Side-chain substitutions in a nanobody against a fungal ricin B lectin domain

A protein surface that mixes exposed hydrophobic side chains with charged ones poses a chemical problem: a binder must cover the nonpolar groups while leaving the charges solvated or suitably paired. The site considered here, on a ricin B lectin domain-containing protein from leotiomyceta, is such a surface, formed largely by loops. The binder is a nanobody (VHH), and each candidate makes one substitution in the working design, meaning the best design up to that point. All structures and all gains or losses in binding described here are computed, and none has been checked by experiment.

Target sequence: MMLRTSAVFLALAAMGLAQAPEGYSTVYITSKVNTKFVIVPKERTAGTTTIVKTANNTPEQQWYLKTGSTKIQLADSTLCVDGGPQDNWRDMGKIYVNECADTESQNWFVMDDGRIALEASNQQQCVDLVFMRAVENNDVGLFSCAGLGNTGAADAGINWPLVNVTVTA

Starting nanobody sequence: EVQLLESGGGEVQPGGSLRLSCAASGFTIGEYFMSWYRQAPGKQREWVSVIDDNGKTRYAESVKGRFTISRDNAKNTLYLQMSSLRAEDTAVYYCAKYDDDDLWNPQYWGQGTLVTVKP

Modelled complex:
């Protein structure tokens, strides 16, 4: 009589509806400079940088996040927005997507006023549309949360109106 | 035939001032985004300031309030006025020209000018 420890393989629901983690919303992250543009990764591959593209209202442009302290996860993926290493947490620092991990560079603070800050920068560095260029494929990086001219959330380059996705069964 | 030539670097005491110049040829400076970058020994090159084609400016937090980027379109020249200089401002300073499509990788760079702030 031989006893074996059985490995139970959990089947992933790979082909179902996109599902945000508990307490998270599914959103498009639009630019206040021109709300036709949304944040996407340049490619859906770890290590790539972030850009804006014209909104096409498809799930591939959606993110999971919540107000306050959050990760920002690309919908239907294992990729999270990442501020990179500490020497990158400065003006014109790149913003990446990387495999979601318990690392401080993936912790963001989504403010009620439209700014999205890197927690590890003591909320001093915000998600920014580089040089306020609202054009296809322009880069998204870090810039002071004080904003251009110390205008804070009135700096449209660091302001990202969120558009909630309504999921219907 | 695009060329960028920096000048005005040198040694200065802490708290001092310098004005860097970048003479441009082969293009019209006022039609493009232009930046200053710097590279301290053993460090990555870092962005310092930009002026866009409308004359709007932005600054890295480390230099905000101390440095001023400007240009003279008649002389086709970019400037960086530096004041309240600190030892950490010691670096080779580079002028950079962007193209329309890539704001992470400037299209052209100057040769650099050395600024040394004495300890």
């Amino acid at each position: 009589m031989m006893l074996r420890t059985s490995a139970v393989f959990l089947a992933l629901a790979a082909m179902g509806l996109a599902q945000a983690p508990e307490g998270y919303s599914t959103v498009y992250i639009t630019s206040k400079v021109n709300t036709k543009f949304v944040i996407v990764p340049k490619e859906r591959t770890a290590g790539t940088t972030t850009i804006v593209k014209t909104a096409n209202n498809t799930p591939e442009q959606q993110w999971y996040l919540k107000t306050g302290s959050t990760k920002i996860q690309l919908a239907d993926s294992t990729l999270c927005v990442d501020g990179g290493p500490q020497d990158n947490w400065r003006d014109m620092g790149k913003i990446y997507v990387n495999e979601c991990a318990d690392t401080e560079s993936q912790n963001w603070f989504v403010m009620d006023d439209g700014r999205i800050a890197l927690e590890a920068s003591n909320q001093q560095q915000c998600v920014d549309l580089v040089f306020m260029r609202a054009v296809e494929n322009n880069d998204v990086g870090l810039f002071s949360c004080a904003g251009l001219g110390n205008t804070g959330a009135a700096d449209a380059g660091i302001n990202w109106p969120l558009v909630n996705v309504t999921v219907t069964a | 035939e695009v060329q960028l030539l920096e000048s005005g670097g040198g040694e200065v005491q802490p708290g001092g001032s310098l004005r860097l110049s970048c003479a441009a040829s082969g293009f019209t400076i006022g039609e493009y985004f232009m930046s200053w970058y710097r590279q301290a020994p053993g460090k990555q090159r870092e962005w310092v300031s930009v002026i866009d084609d409308n004359g709007k400016t932005r600054y890295a937090e480390s230099v905000k309030g101390r440095f001023t980027i400007s240009r003279d379109n008649a002389k086709n020249t970019l400037y960086l006025q530096m004041s309240s200089l600190r030892a950490e401002d010691t670096a080779v300073y580079y002028c950079a020209k962007y193209d329309d499509d890539d704001l992470w990788n400037p299209q052209y760079w100057g040769q650099g000018t050395l600024v040394t702030v004495k300890p």

Residues are numbered sequentially along each chain, without an antibody numbering scheme. In the starting model, nanobody residues Phe33, Trp47, Val50, Tyr98 and Leu103 gather around target Phe131. Nanobody Trp104 lies in a neighbouring patch that includes target Met92 and Val130, while Arg58 reaches toward target Asp128 and Asp155. The framework adds hydrogen bonds, from Glu61 to target Asp91 and from Lys64 to target Asn150.

The first candidate carries Ser35Ile in CDR1, where the serine only grazes target Phe131. The substitution is predicted to diminish binding and is not kept. No reliable model of the complex emerges, so the isoleucine's contacts are unknown. One possibility is that a branched side chain needs more room than this position offers.

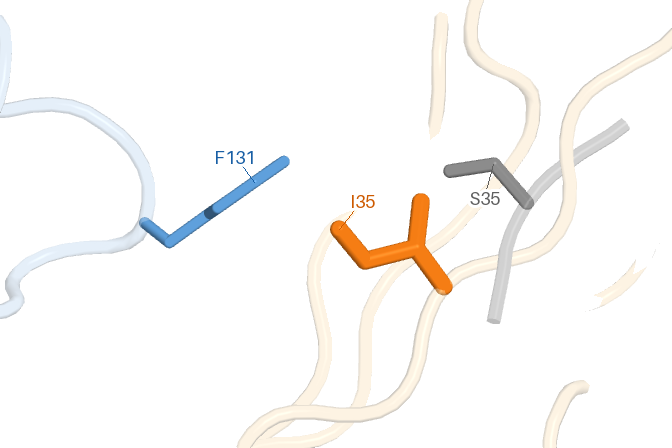
Ser35Ile beside target Phe131, with the old side chain in gray, the new one in orange and target residues in blue, as in all close-ups. Dashes in these pictures mark polar contacts in a single prediction; the discussion ignores those that don't recur across predictions.

Leu103His alters a CDR3 leucine that rests against target Val130, Phe131 and Arg133. Predicted binding diminishes, and the starting sequence remains the working design. The bound arrangement is uncertain, but a polar imidazole is plausibly a poorer partner than leucine for the target's valine and phenylalanine.

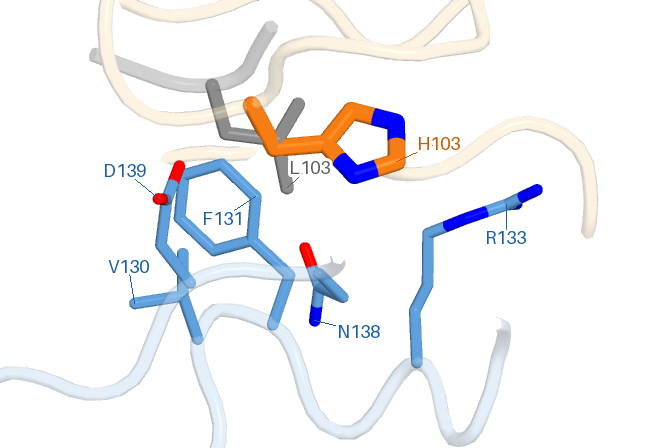
Leu103His with target Val130, Phe131, Arg133, Asn138 and Asp139.

Also in CDR3, Tyr98Trp enlarges an aromatic residue that touches target Phe131. This is predicted to diminish binding sharply, so tyrosine stays. The candidate cannot be placed on the target with confidence. The wider indole may crowd the other nanobody side chains that surround Phe131.

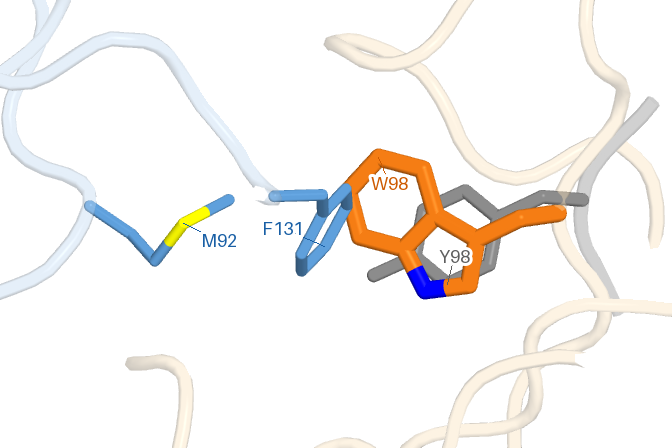
Tyr98Trp with target Met92 and Phe131.

Leu103Pro returns to the leucine that meets target Val130, Phe131 and Arg133. Proline is predicted to diminish binding greatly, and leucine is retained. There is no dependable structure to interpret. Proline has less reach than leucine and restricts the backbone, so it could both shed nonpolar contact and distort CDR3.

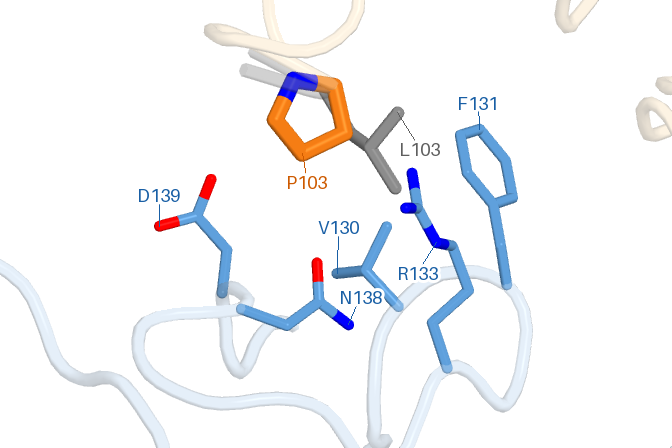
Leu103Pro with target Val130, Phe131, Arg133, Asn138 and Asp139.

In CDR1, Phe33Trp replaces a ring that lies against target Phe131 and Arg133. Computed binding is much diminished, leaving the working design unchanged. The modelling settles on no clear binding mode. A reasonable inference is that the space beside these target residues cannot take a fused ring system.

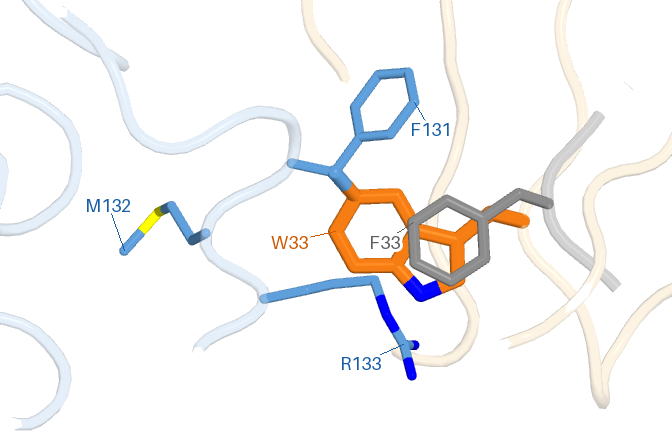
Phe33Trp with target Phe131, Met132 and Arg133.

Arg58Phe changes a CDR2 arginine that forms salt bridges with target Asp128 and Asp155 and lies along Met132, Phe143 and Leu148. The substitution is predicted to boost binding, and this candidate becomes the working design. Phe58 contacts target Phe131, Met132 and Leu148. Elsewhere, nanobody Tyr98 loses its contact with Phe131, and Asp102 is no longer close to the like charge of target Asp139. Nonpolar packing may make up for the salt bridges, whose net value is often modest because charged groups must shed water to pair. The shifts in CDR3 may also contribute.

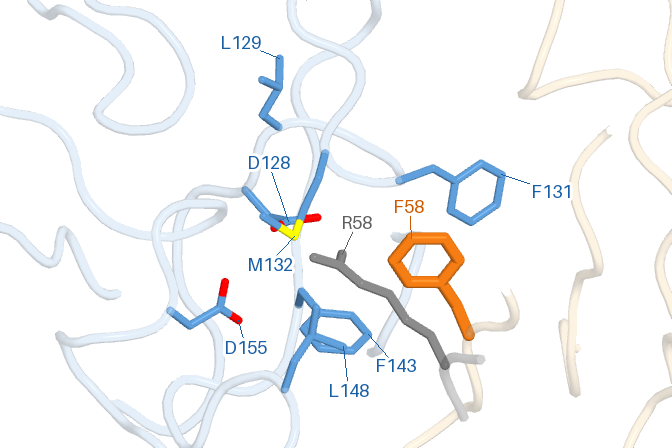
Arg58Phe among target residues including Asp128, Phe131, Met132, Phe143, Leu148 and Asp155.

With Phe58 in place, Trp104Asn replaces the CDR3 tryptophan that touches target Met92, Gly93, Lys94, Val130, Asp139 and Gly141 and hydrogen bonds to Asp139. Asparagine is predicted to diminish binding severely and is not adopted. Its contacts cannot be assigned with confidence. Although an amide can form hydrogen bonds, it is probably too small and polar to cover the target's methionine and valine.

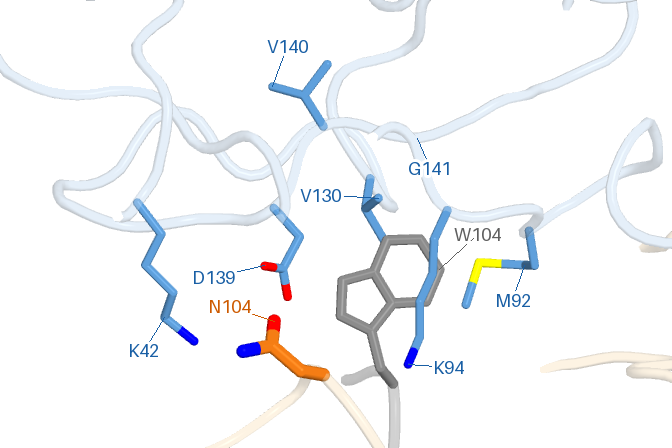
Trp104Asn, laid onto the earlier design's pose, with target residues including Met92, Lys94, Val130 and Asp139.

Val50Ile adds one carbon to a CDR2 side chain in contact with target Phe131. The change is predicted to diminish binding, so valine remains. Isoleucine still touches Phe131, while nanobody Leu103 gains contact with target Arg133 and Asp102 again approaches target Asp139. Crowding or charge repulsion could be involved, but these contacts do not clearly explain the loss.

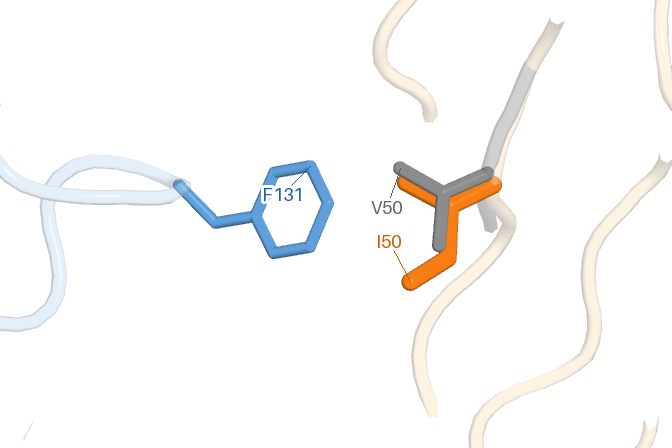
Val50Ile beside target Phe131.

Phe33Val puts a short, branched side chain in place of the ring that meets target Phe131 and Arg133. Predicted binding diminishes steeply, and the working design still carries Arg58Phe alone. No trustworthy complex is obtained. Valine, which branches close to the backbone, may fail to reach either target residue.

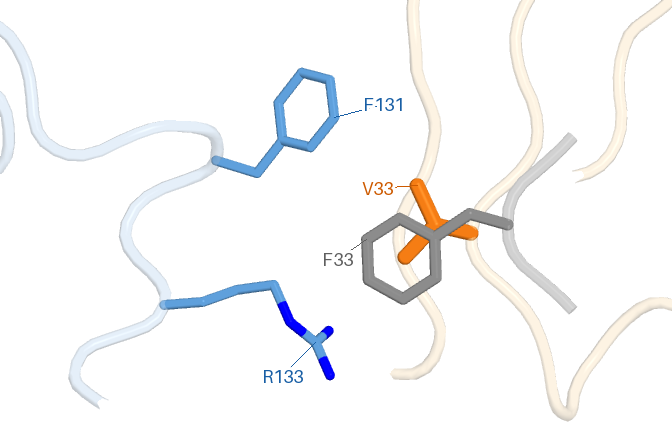
Phe33Val with target Phe131 and Arg133.

Trp104Phe exchanges the indole that spans target Met92, Gly93, Lys94, Val130 and Gly141, and hydrogen bonds to Asp139, for a single ring. This is predicted to boost binding greatly, and it joins Arg58Phe in the working design. Phe104 keeps contact with target Met92, Lys94, Val130 and Asp139 but gives up the glycine contacts and the hydrogen bond. Nanobody Asp102 also comes close to Asp139, so that approach does not preclude a predicted gain. The likely interpretation is that the patch needs nonpolar cover and accommodates a phenyl ring more comfortably than an indole.

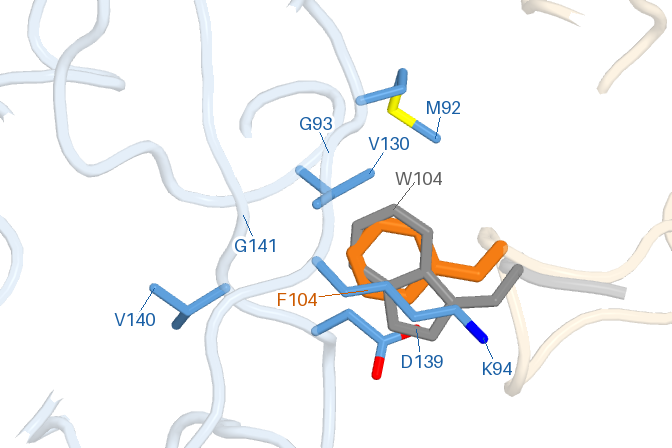
Trp104Phe with target Met92, Gly93, Lys94, Val130, Asp139, Val140 and Gly141.

Phe33Leu revisits the CDR1 phenylalanine, still lying against target Phe131 and Arg133. A boost in binding is predicted, and Leu33 is carried forward with Phe58 and Phe104. Leucine touches the same target residues, so the identity of its partners does not explain the gain. Taken with the tryptophan and valine candidates, which were made in earlier backgrounds, the result suggests a narrow size preference: leucine reaches farther than valine with less bulk than the aromatic rings.

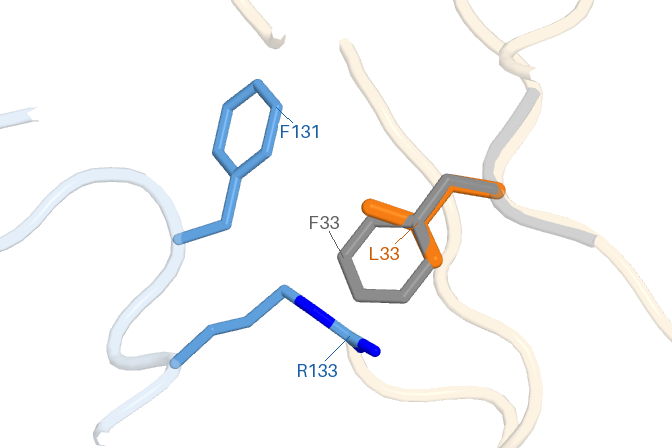
Phe33Leu with target Phe131 and Arg133.

Phe58Arg restores the original CDR2 residue in place of the ring that contacts target Phe131, Met132 and Leu148. Predicted binding is essentially unchanged, and the working design keeps Phe58. Arginine re-forms its salt bridges with target Asp128 and Asp155 and rests against Met132 and Phe143. The earlier advantage of phenylalanine therefore seems to depend on the rest of the interface. With Leu33 and Phe104 present, charge pairing and aromatic packing appear to be comparable solutions.

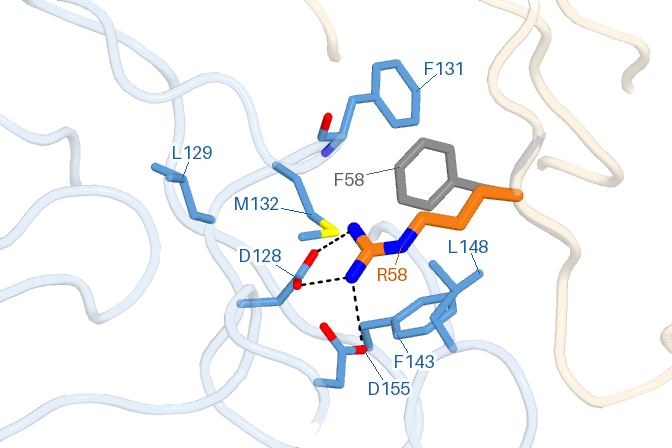
Phe58Arg among target residues including Asp128, Phe131, Met132, Phe143, Leu148 and Asp155.

Phe58Leu makes the same position aliphatic, again removing the ring from target Phe131, Met132 and Leu148. The substitution is predicted to diminish binding strongly and is discarded. Leucine retains Phe131 and Leu148 as partners but loses Met132. Framework interactions also disappear: Trp47 with target Asp91, and the hydrogen bonds from Glu61 to target Ser144 and from Lys64 to target Asn150. Both phenylalanine and arginine reach Met132, which suggests that a longer side chain with a flat end helps seat this whole face of the nanobody.

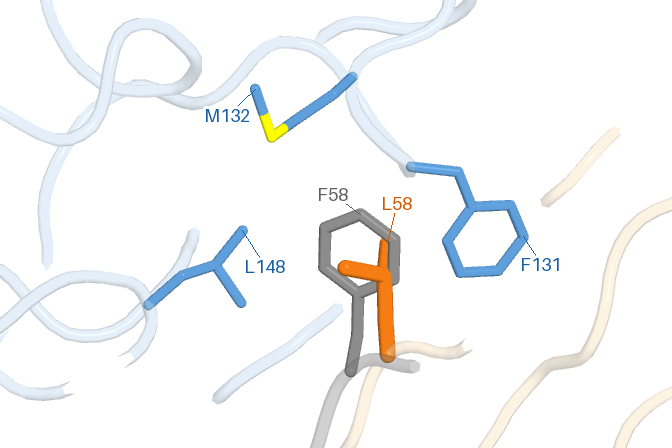
Phe58Leu with target Phe131, Met132 and Leu148.

Phe104Met introduces a flexible thioether where the CDR3 ring touches target Met92, Lys94, Val130 and Asp139. Binding is predicted to stay about level, and Phe104 is retained. Methionine meets the same target residues, although a backbone hydrogen bond between nanobody Leu103 and target Asp139 is lost. Aromaticity thus appears dispensable here, provided that the side chain is nonpolar and of suitable size.

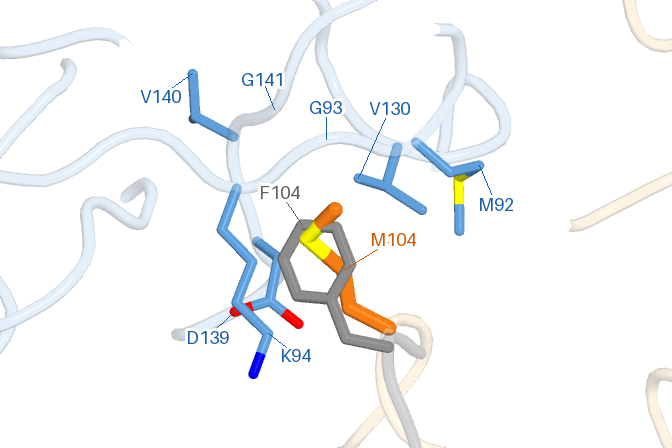
Phe104Met with target Met92, Gly93, Lys94, Val130, Asp139, Val140 and Gly141.

Asp102Thr removes a negative charge in CDR3 that sits near the negative charge of target Asp139. It is predicted to diminish binding by a wide margin, so aspartate stays. The candidate yields no reliable bound structure, and the aspartate's contacts do not explain the result, since relieving repulsion would be expected to help. Asp102 may support a loop conformation that presents Leu103 and Phe104 to the target, and threonine may suit that conformation poorly.

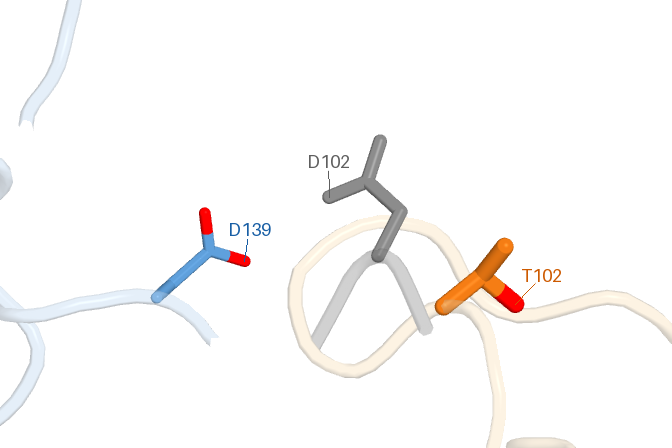
Asp102Thr beside target Asp139.

The best design overall combines Phe33Leu, Arg58Phe and Trp104Phe. Together these substitutions are predicted to boost binding greatly over the starting nanobody, and the interface is modelled with confidence.

Final nanobody sequence: EVQLLESGGGEVQPGGSLRLSCAASGFTIGEYLMSWYRQAPGKQREWVSVIDDNGKTFYAESVKGRFTISRDNAKNTLYLQMSSLRAEDTAVYYCAKYDDDDLFNPQYWGQGTLVTVKP

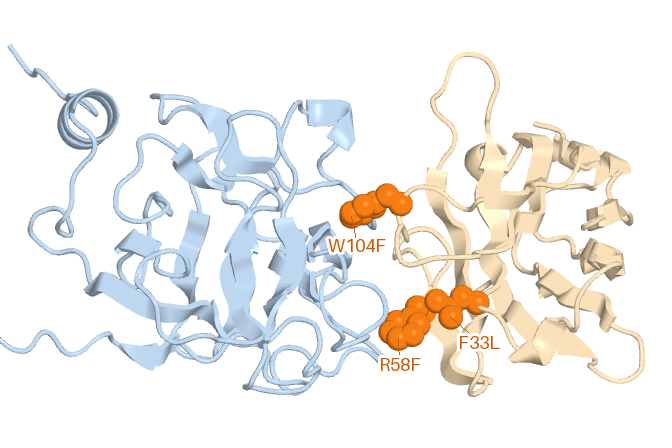
The whole final complex, with the target in pale blue, the nanobody in pale orange and the side chains that differ from the start as orange spheres.

The predictions favor a binder that encloses target Phe131 in closely fitted, largely nonpolar side chains. In the final model these are nanobody Leu33, Trp47, Val50, Phe58, Tyr98 and Leu103, with Phe104 covering the adjacent patch at target Met92 and Val130. Framework hydrogen bonds border this core, from Gln44 to target Asp87 and Arg90, from Glu61 to target Asp91 and Ser144, and from Lys64 to target Asn150. These framework residues, like Trp47, are not varied, so their individual importance is untested.

At nanobody position 33 the predictions favor leucine over phenylalanine and disfavor both valine and tryptophan. At position 58 they favor a side chain that reaches target Met132, either phenylalanine or, in the final background, arginine, and they disfavor leucine. At position 104 they favor a moderately large hydrophobic residue, phenylalanine or methionine, over bulky tryptophan or small, polar asparagine. They also favor keeping Leu103 over histidine or proline, and avoiding the added bulk of Ser35Ile, Val50Ile and Tyr98Trp. Asp102 is preferred to threonine despite the like charge nearby, a caution against judging a residue solely by its contacts with the target.